# Mutating a minibinder against a G(o) alpha subunit

The target is guanine nucleotide-binding protein G(o) subunit alpha from Anaeramoeba flamelloides.

Target sequence: MGTKNSKKKTKKKNKNNKKKKNWQKKLQKENIRNEIIGDMLNRDEENDKNQIKLLILGTGDSGKSTFVKQIELLYKEGFDQRKRKLFKKAIRSNLVKHLYLLIRASSNLGFKLSEENISLATKFSEIAENFDENLGEVDSKTYKMVKTIWADPVMKEVFQKRSEFQVPDSAAFYLDSINRIVEEDYFPTDEDILKCRIPTTGIKEVNFKINNVPWKIVDVGGQRSERRKWIHQFDDVTVIIYVVSISEYNQKLYEDESINRMKESLDLFDSTANNKVFAKTNCVLLFNKIDIFEKKIVNDDLKACFSDYDGGLDYEKAKTFITNKFIEEGENSHRKIFPFFTIATKTSSVKQVFDDIQSKILEENLKGMGVIGNL

Starting binder sequence: DEIIEVSPKNYVILRAAAKYAIEKLPDYPELHRRSQRALRILEERGRRLPRREVERIIDLFLMALEEVKRRR

Folding the sequences together gives this model.
């Protein structure tokens, strides 16, 4: 029997007794709902055991979150309108933040803007220094400053030296797109979202299906503290995917410019993927930004990171050297480490590399079943 | 024929392996028939499977994987 709407029934003449009965029925329904919710949660826990679970690790600037966004684009319904609206604010905010970094770098590196733009850059810098308090709202006057300063040829020269300071590789992409981004009806494209840097906080999970087989990617973000507490929660993962920006060998951490980014990535790999909880867990090394690396290595020797490197500016020798450094760091007689290379901002590159990773995961897990009898 | 109990994790891997040819080689009816048979056996028996059937799923996957690699 359906529940009566007790509020309309409380106007009956004998209302005190009917109010108590209706309240007791309402409480009983709430208890039944709580039991149903509890059963649903138990079922979700059982379904968690019946899926291929991947733990994705890497530094904050490795492209880890971009790779996860690509999986959402490829195997879920992409980015909905609400998600795009959230990124819109972040992307517009980045125009201000990225130009500010370039202006600071121009001063530190001894570049001189035109006389007109020096005054404009000073005014803009005051706005940008207080920008975070305004939570990303940017007026048309500020956009005009950004457009004018970015048009100065010096700004492109400063961007070409970005290995010497801190600005995202995507900065020029957004600044070159400013007319499109500042339009009132701006709607972020997939590329705008994929290139947008928003730090991952906490533990994030992406559930998806490939031909009705359930998969899960778990992203623990940039949490470096208390590894002993969270690492045991993932002792049952099928594979670790460790993401490395291969192009960062000549870059420093944003938080501490005395620390090389690739060295930090090696340390993180050792402190996470080498934990004894993962002693028998196969590892995929996913080397991202292979396109930037190919262009960079012809002018920037790998010795900037590894003094024992003697291969010069040769792309294949440098690529192999970095790959071997990470494999050697993670070597273990009880598991295998598989290197792959990708451009996480390029959907076709991610599709191909994930197909190869999928095949490797299946192949290696099946070899463990077929002969040994430990199934 | 030996019956083995496959863990929940390995059962999912076997299901993915059985579906691989259907996913990657849509125009290969012979492999599809074997895949559909493997999926029926997995559904009917759950995680308690003859060792021979597990080996047949592995062989099916490896055949499909070799064909996918050859097409590249």
């Amino acid at each position: 029997m359906g529940t009566k709407n007790s509020k309309k029934k409380t106007k009956k003449k004998n209302k005190n007794n009917k109010k108590k009965k209706n309240w007791q029925k309402k409480l009983q329904k709430e208890n039944i709902r709580n039991e149903i919710i509890g059963d649903m949660l138990n079922r979700d826990e059982e379904n968690d055991k019946n899926q291929i679970k991947l733990l994705i690790l890497g530094t904050g600037d490795s492209g880890k979150s971009t790779f996860v966004k690509q999986i959402e684009l490829l195997y879920k319904e992409g980015f909905d309108q609400r998600k795009r609206k959230l990124f819109k604010k972040a992307i517009r905010s980045n125009l201000v933040k990225h130009l500010y970094l370039l202006i600071r770098a121009s001063s530190n590196l001894g570049f001189k803007l035109s006389e007109e733009n020096i005054s404009l850059a000073t005014k803009f810098s005051e706005i940008a220094e207080n920008f975070d308090e305004n939570l990303g709202e940017v007026d048309s006057k500020t956009y005009k400053m950004v457009k004018t300063i970015w048009a100065d040829p010096v700004m492109k020269e400063v961007f070409q030296k970005r290995s010497e300071f801190q600005v995202p590789d995507s900065a020029a992409f957004y600044l070159d797109s400013i007319n499109r981004i500042v339009e009132e009806d701006y709607f972020p494209t997939d590329e705008d979202i994929l290139k947008c840097r928003i730090p991952t906080t906490g533990i994030k999970e992406v559930n998806f299906k490939i031909n009705n087989v359930p998969w899960k990617i778990v992203d623990v973000g940039g949490q470096r503290s208390e590894r002993r507490k969270w690492i045991h929660q993932f002792d049952d993962v099928t594979v670790i995917i460790y993401v490395v920006s291969i192009s960062e060998y000549n870059q420093k951490l944003y938080e501490d410019e005395s620390i090389n980014r690739m060295k930090e990535s090696l340390d993180l790999f050792d402190s996470t993927a080498n934990n004894k909880v993962f002693a028998k867990t196969n590892c995929v090394l996913l080397f991202n930004k292979i396109d930037i690396f190919e262009k960079k290595i012809v002018n920037d020797d790998l010795k900037a990171c590894f003094s024992d490197y003697d291969g010069g500016l040769d792309y294949e020798k440098a690529k192999t050297f970095i790959t071997n450094k990470f494999i050697e760091e993670g070597e273990n007689s009880h598991r295998k480490i598989f290197p792959f290379f990708t451009i996480a901002t390029k959907t076709s590159s991610v599709k191909q590399v994930f197909d190869d990773i999928q095949s490797k995961i299946l192949e290696e897990n099946l070899k463990g079943m077929g002969v040994i009898g430990n199934l | 024929d030996e019956i083995i109990e496959v863990s929940p994790k390995n059962y999912v891997i076997l299901r993915a392996a059985a579906k691989y040819a259907i996913e990657k080689l849509p125009d290969y009816p012979e492999l599809h028939r074997r895949s559909q048979r493997a999926l029926r056996i997995l559904e009917e028996r759950g995680r308690r499977l003859p060792r021979r059937e597990v080996e047949r799923i592995i062989d099916l996957f490896l055949m499909a994987l070799e064909e996918v690699k050859r097409r590249r």

All structures and binding outcomes here are computed predictions, not assay results.

## Step 1: I13→M

Predicted affinity is far lower with I13→M, so the starting design remains the running best. I13, in the binder's first helix, nestles among the target's I52, L362, N365, L366 and M369. Methionine keeps only I52 and N365. Both side chains are hydrophobic, so the likely problem is shape: branched isoleucine seems to fill this patch in a way that the longer, more flexible methionine does not.

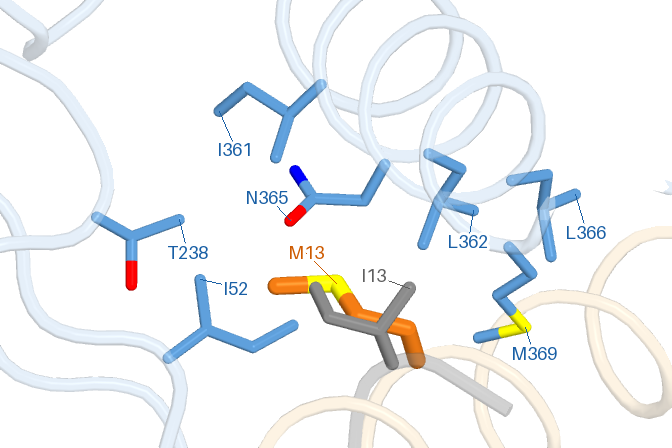
I13→M near target I52, L362, N365, L366 and M369, with the old side chain gray, the new one orange and target residues blue. These views use one predicted model apiece and draw its polar contacts as dashes; the discussion ignores those that don't recur across predictions.

## Step 2: N10→Y

The calculation disfavors N10→Y, and the mutation is dropped. Either side chain at this first-helix position rests against the target's M369, so the ring finds no new partner. Meanwhile the binder's K9 loses touch with target T238, its I13 leaves target M369, and its Y20 gives up a hydrogen bond to target S359. The extra bulk may be disturbing how the whole helix sits.

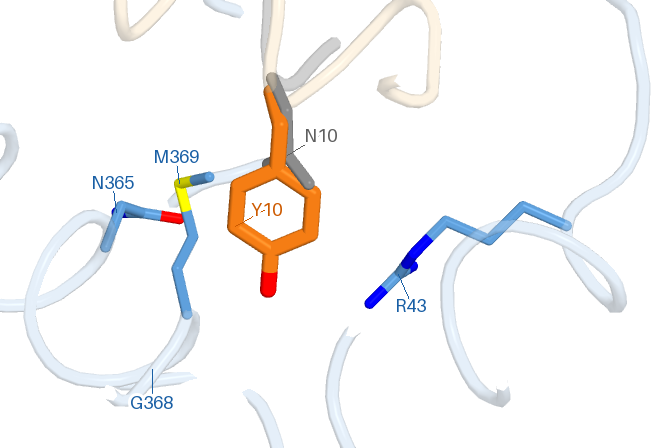
N10→Y near target N365, G368 and M369, with the old binder laid onto the new pose.

## Step 3: R15→Q + K19→F

R15→Q + K19→F is predicted to boost binding, and this variant becomes the running best. Both positions are in the binder's first helix. R15 only grazes the target's N212, V213 and P214, and glutamine just brushes V213. K19 lies against target N211 and V213 and hydrogen-bonds to the N211 backbone. Phenylalanine gives up that bond but keeps both neighbors.

A nonpolar ring is a reasonable partner for valine, and shedding positive charge here might also help. Since the mutations arrive together, neither can be given the credit.

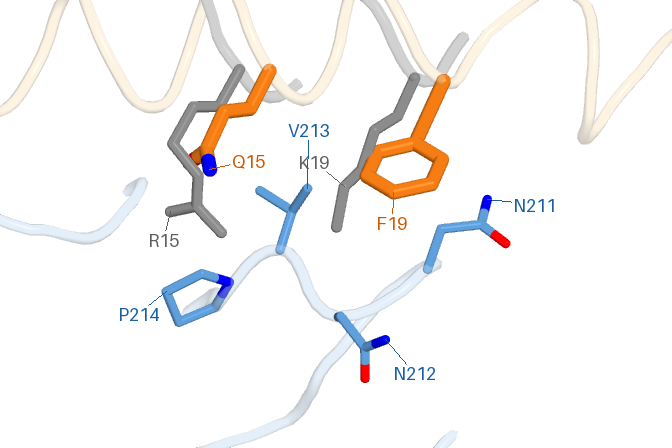
R15→Q + K19→F beside target N211, N212, V213 and P214.

## Step 4: K9→H

With K9→H the binder is more likely to bind, by the model, so H9 joins Q15 and F19 in the running best. Going into this step, K9 in the binder's first helix makes a backbone-to-backbone hydrogen bond with target K49. Histidine instead sits against target T238 and hydrogen-bonds to it. Its compact ring can donate or accept a hydrogen bond and has less flexibility to lose than lysine, which plausibly suits a small polar partner like threonine.

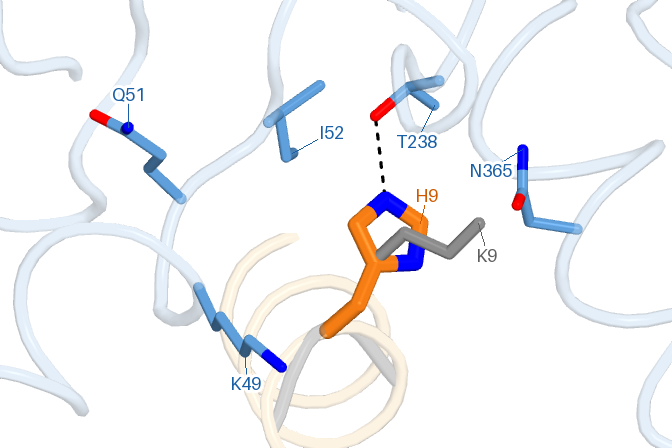
K9→H near target K49, Q51 and T238, with the old binder laid onto the new pose.

## Step 5: I4→V

I4→V leaves predicted affinity about the same and is not kept. In the running best, I4 on the binder's first strand only skims target V371. Valine settles against target L375, and the binder's S7 and N10 gain hydrogen bonds to that residue's backbone. L375 ends the target chain, where mobility could make new contacts worth little.

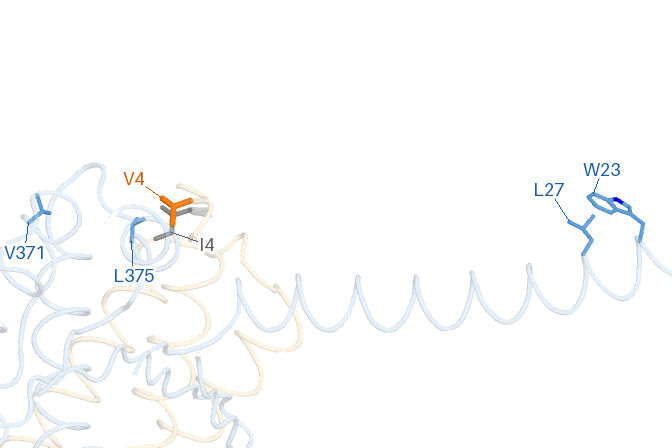
I4→V near target V371 and L375.

## Step 6: F19→H

The calculation has no real preference between F19→H and the running best, so F19 stays. Histidine keeps the contact with target N211 but loses V213, and the binder's K24 no longer leans on target D355. A smaller, more polar ring is tolerated, which suggests that phenylalanine's contact with V213 is not essential.

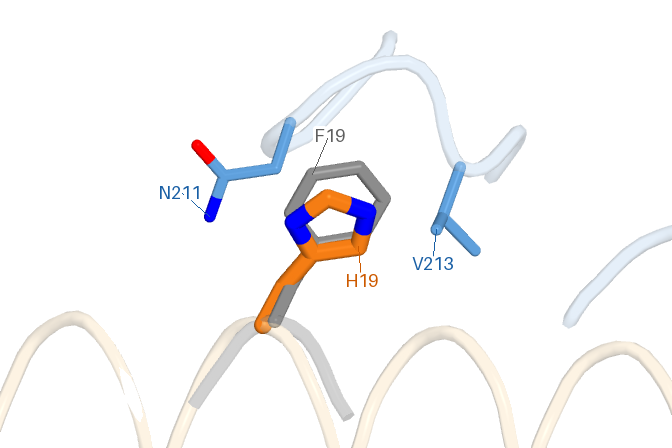
F19→H beside target N211 and V213.

## Step 7: F19→Q + R51→W

Computed binding hardly moves with F19→Q + R51→W, and neither mutation is carried forward. The binder's Q19 loses target V213 but stays against N211, restoring the backbone hydrogen bond that lysine once made. That may be a roughly even trade. In the binder's third helix, R51 has only glancing contact with target V371, and tryptophan is just as marginal beside M369 and G370, so its large surface goes mostly unused.

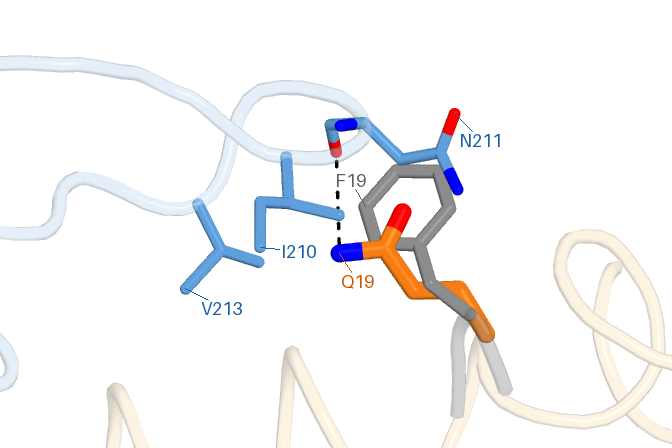
F19→Q beside target I210, N211 and V213.

## Step 8: F19→V

F19→V is computed to be about neutral, leaving the running best as it is. Valine still reaches target N211 and V213. The binder's A16 loses target V213, while its E23 gains contact with target I210 and its K24 hydrogen-bonds to target Q358. Evidently the model does not need an aromatic ring at position 19, which argues against crediting step 3 to the ring itself.

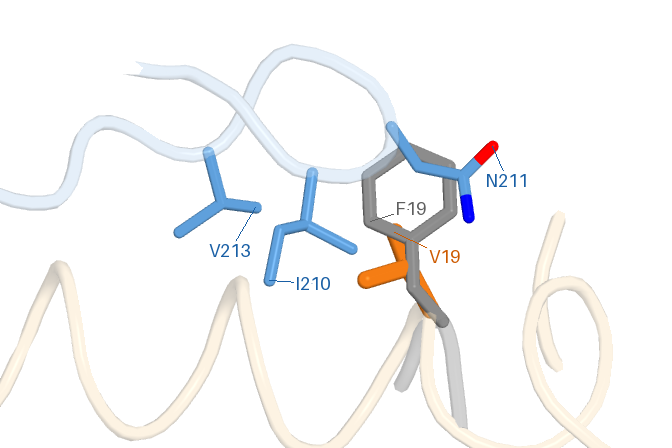
F19→V beside target I210, N211 and V213.

## Step 9: R47→K

By the model, R47→K makes binding no more or less likely, and it is set aside. R47 sits in a binder loop with no consistent target partner, and lysine merely brushes target N50. Little change is to be expected from a swap that preserves charge at the fringe of the interface.

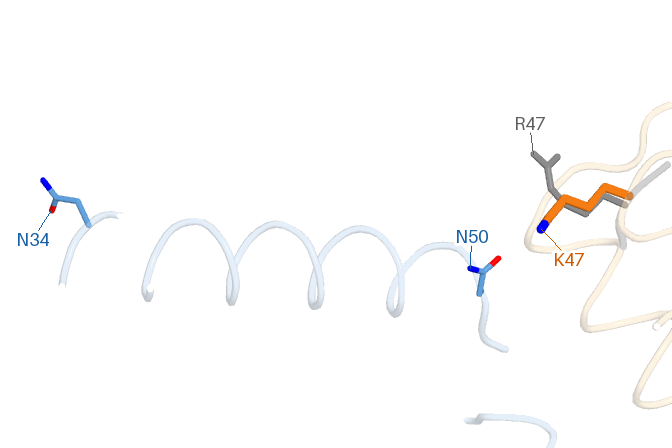
R47→K near target N34 and N50.

## Step 10: E23→D

Predicted affinity is essentially unchanged by E23→D, so the binder keeps glutamate. E23, in the first helix, hydrogen-bonds to target N211 but lies near the negatively charged target D355. The shorter aspartate keeps the bond, sits snugly against N211 and is no longer close to D355. Easing that repulsion looks useful, yet brings no clear computed gain.

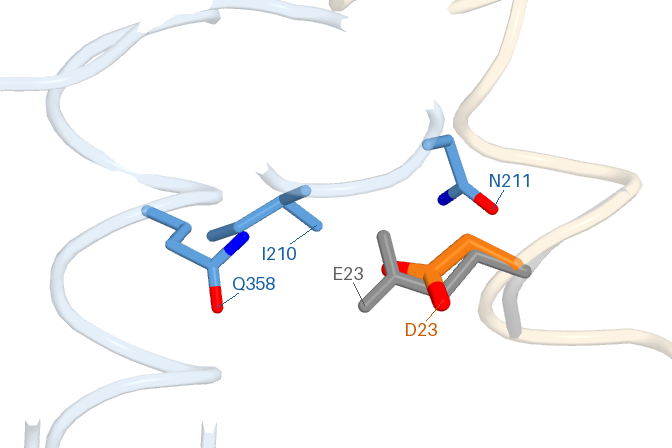
E23→D near target I210, N211 and Q358, with the old binder laid onto the new pose.

## Step 11: I4→Y + V12→H

I4→Y + V12→H comes out about level with the running best in the calculation and is not adopted. On the binder's strand, tyrosine swaps a faint contact with target V371 for a firmer one with L375, as valine did. In its first helix, V12 touches target N50, Q51 and I52. Histidine drops Q51, reaches V213 and P214, and hydrogen-bonds to the N50 backbone. The binder's Y20 also moves its hydrogen bond from target S359 to D355. The contacts do not explain why this wider reach yields no predicted benefit.

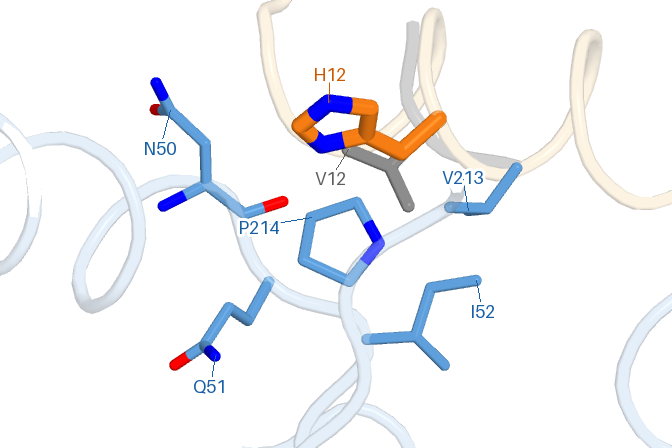
V12→H among target N50, Q51, I52, V213 and P214.

## Step 12: E23→M + R51→H

Neither favored nor disfavored by the calculation, E23→M + R51→H leaves the running best in place. Methionine at binder position 23 removes both the hydrogen bond to target N211 and the repulsion from D355, and only grazes I210, N211 and Q358. The binder's H51 trades one slight contact, target V371, for another, L375. Taken with step 10, this suggests that position 23 is not decisive.

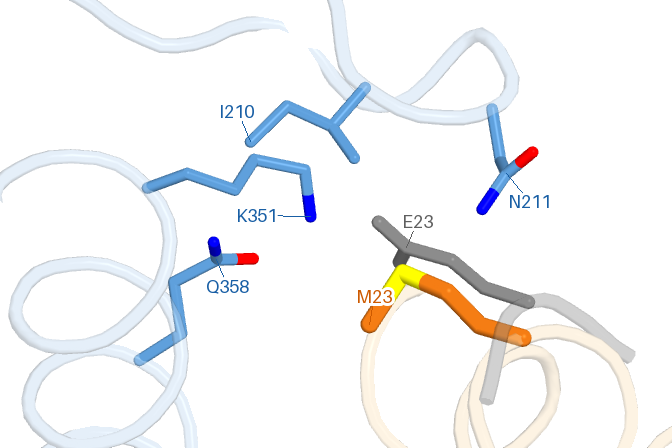
E23→M near target I210, N211, K351 and Q358.

## Step 13: E55→A + F61→W

E55→A + F61→W has little effect on predicted binding and is not retained. Both positions are in the binder's third helix. Alanine loses the faint contact that E55 makes with target V371. F61 lies across target L362, E363 and L366, whereas tryptophan keeps only L366. The binder's A16 also loses target L362, and its Y20 switches from target S359 to D355. New Y20 contacts might offset the losses, but this pair of mutations cannot establish that.

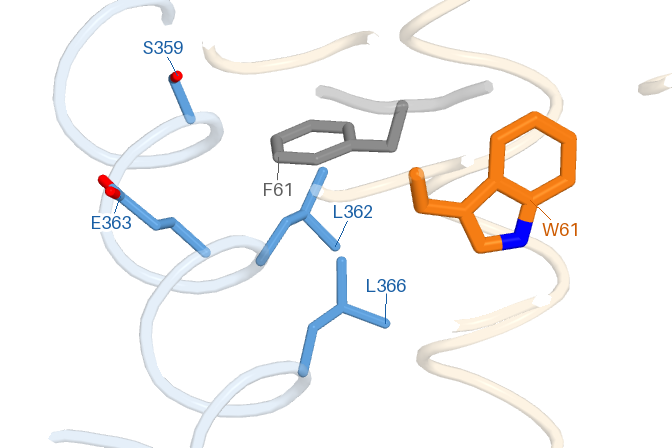
F61→W near target S359, L362, E363 and L366.

## The final design and what the target wants

The overall best is the step 4 design, carrying K9→H + R15→Q + K19→F. Its predicted affinity is far higher than that of the starting binder, and the model is confident in its interface.

Final binder sequence: DEIIEVSPHNYVILQAAAFYAIEKLPDYPELHRRSQRALRILEERGRRLPRREVERIIDLFLMALEEVKRRR

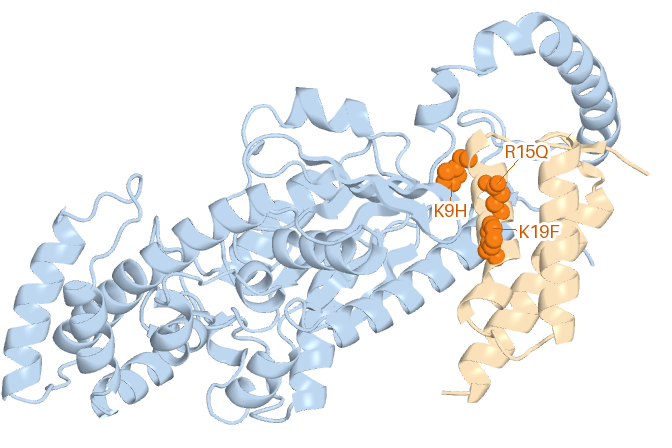
The final complex, with the target pale blue, the binder pale orange and side chains that differ from the start as orange spheres.

The predictions favor a close-fitting nonpolar surface against the target's I52, L362, L366 and M369. The binder's I13 is central, with V12, L14, A16 and A17 around it and I58 and F61 contributing from the third helix. Of these, L14, A16, A17 and I58 are never mutated, so their roles rest on modelled contacts alone.

Around that core, the calculation prefers histidine to lysine at binder position 9, where it hydrogen-bonds to target T238. It also favors Q15 and F19 together over the original basic pair, though position 19 accepts histidine, valine and, alongside W51, glutamine. The binder's Y20 hydrogen-bonds to target S359, and its K24 and R72 form salt bridges with target D355 and D356, although none of these binder residues is tested directly.

Changes at binder positions 4, 23, 47, 51 and 55 offer little predicted gain, alone or in the pairs tried. For predicted binding, the substitutions to avoid are a bulky tyrosine in place of the small N10 and, above all, methionine in place of the branched I13.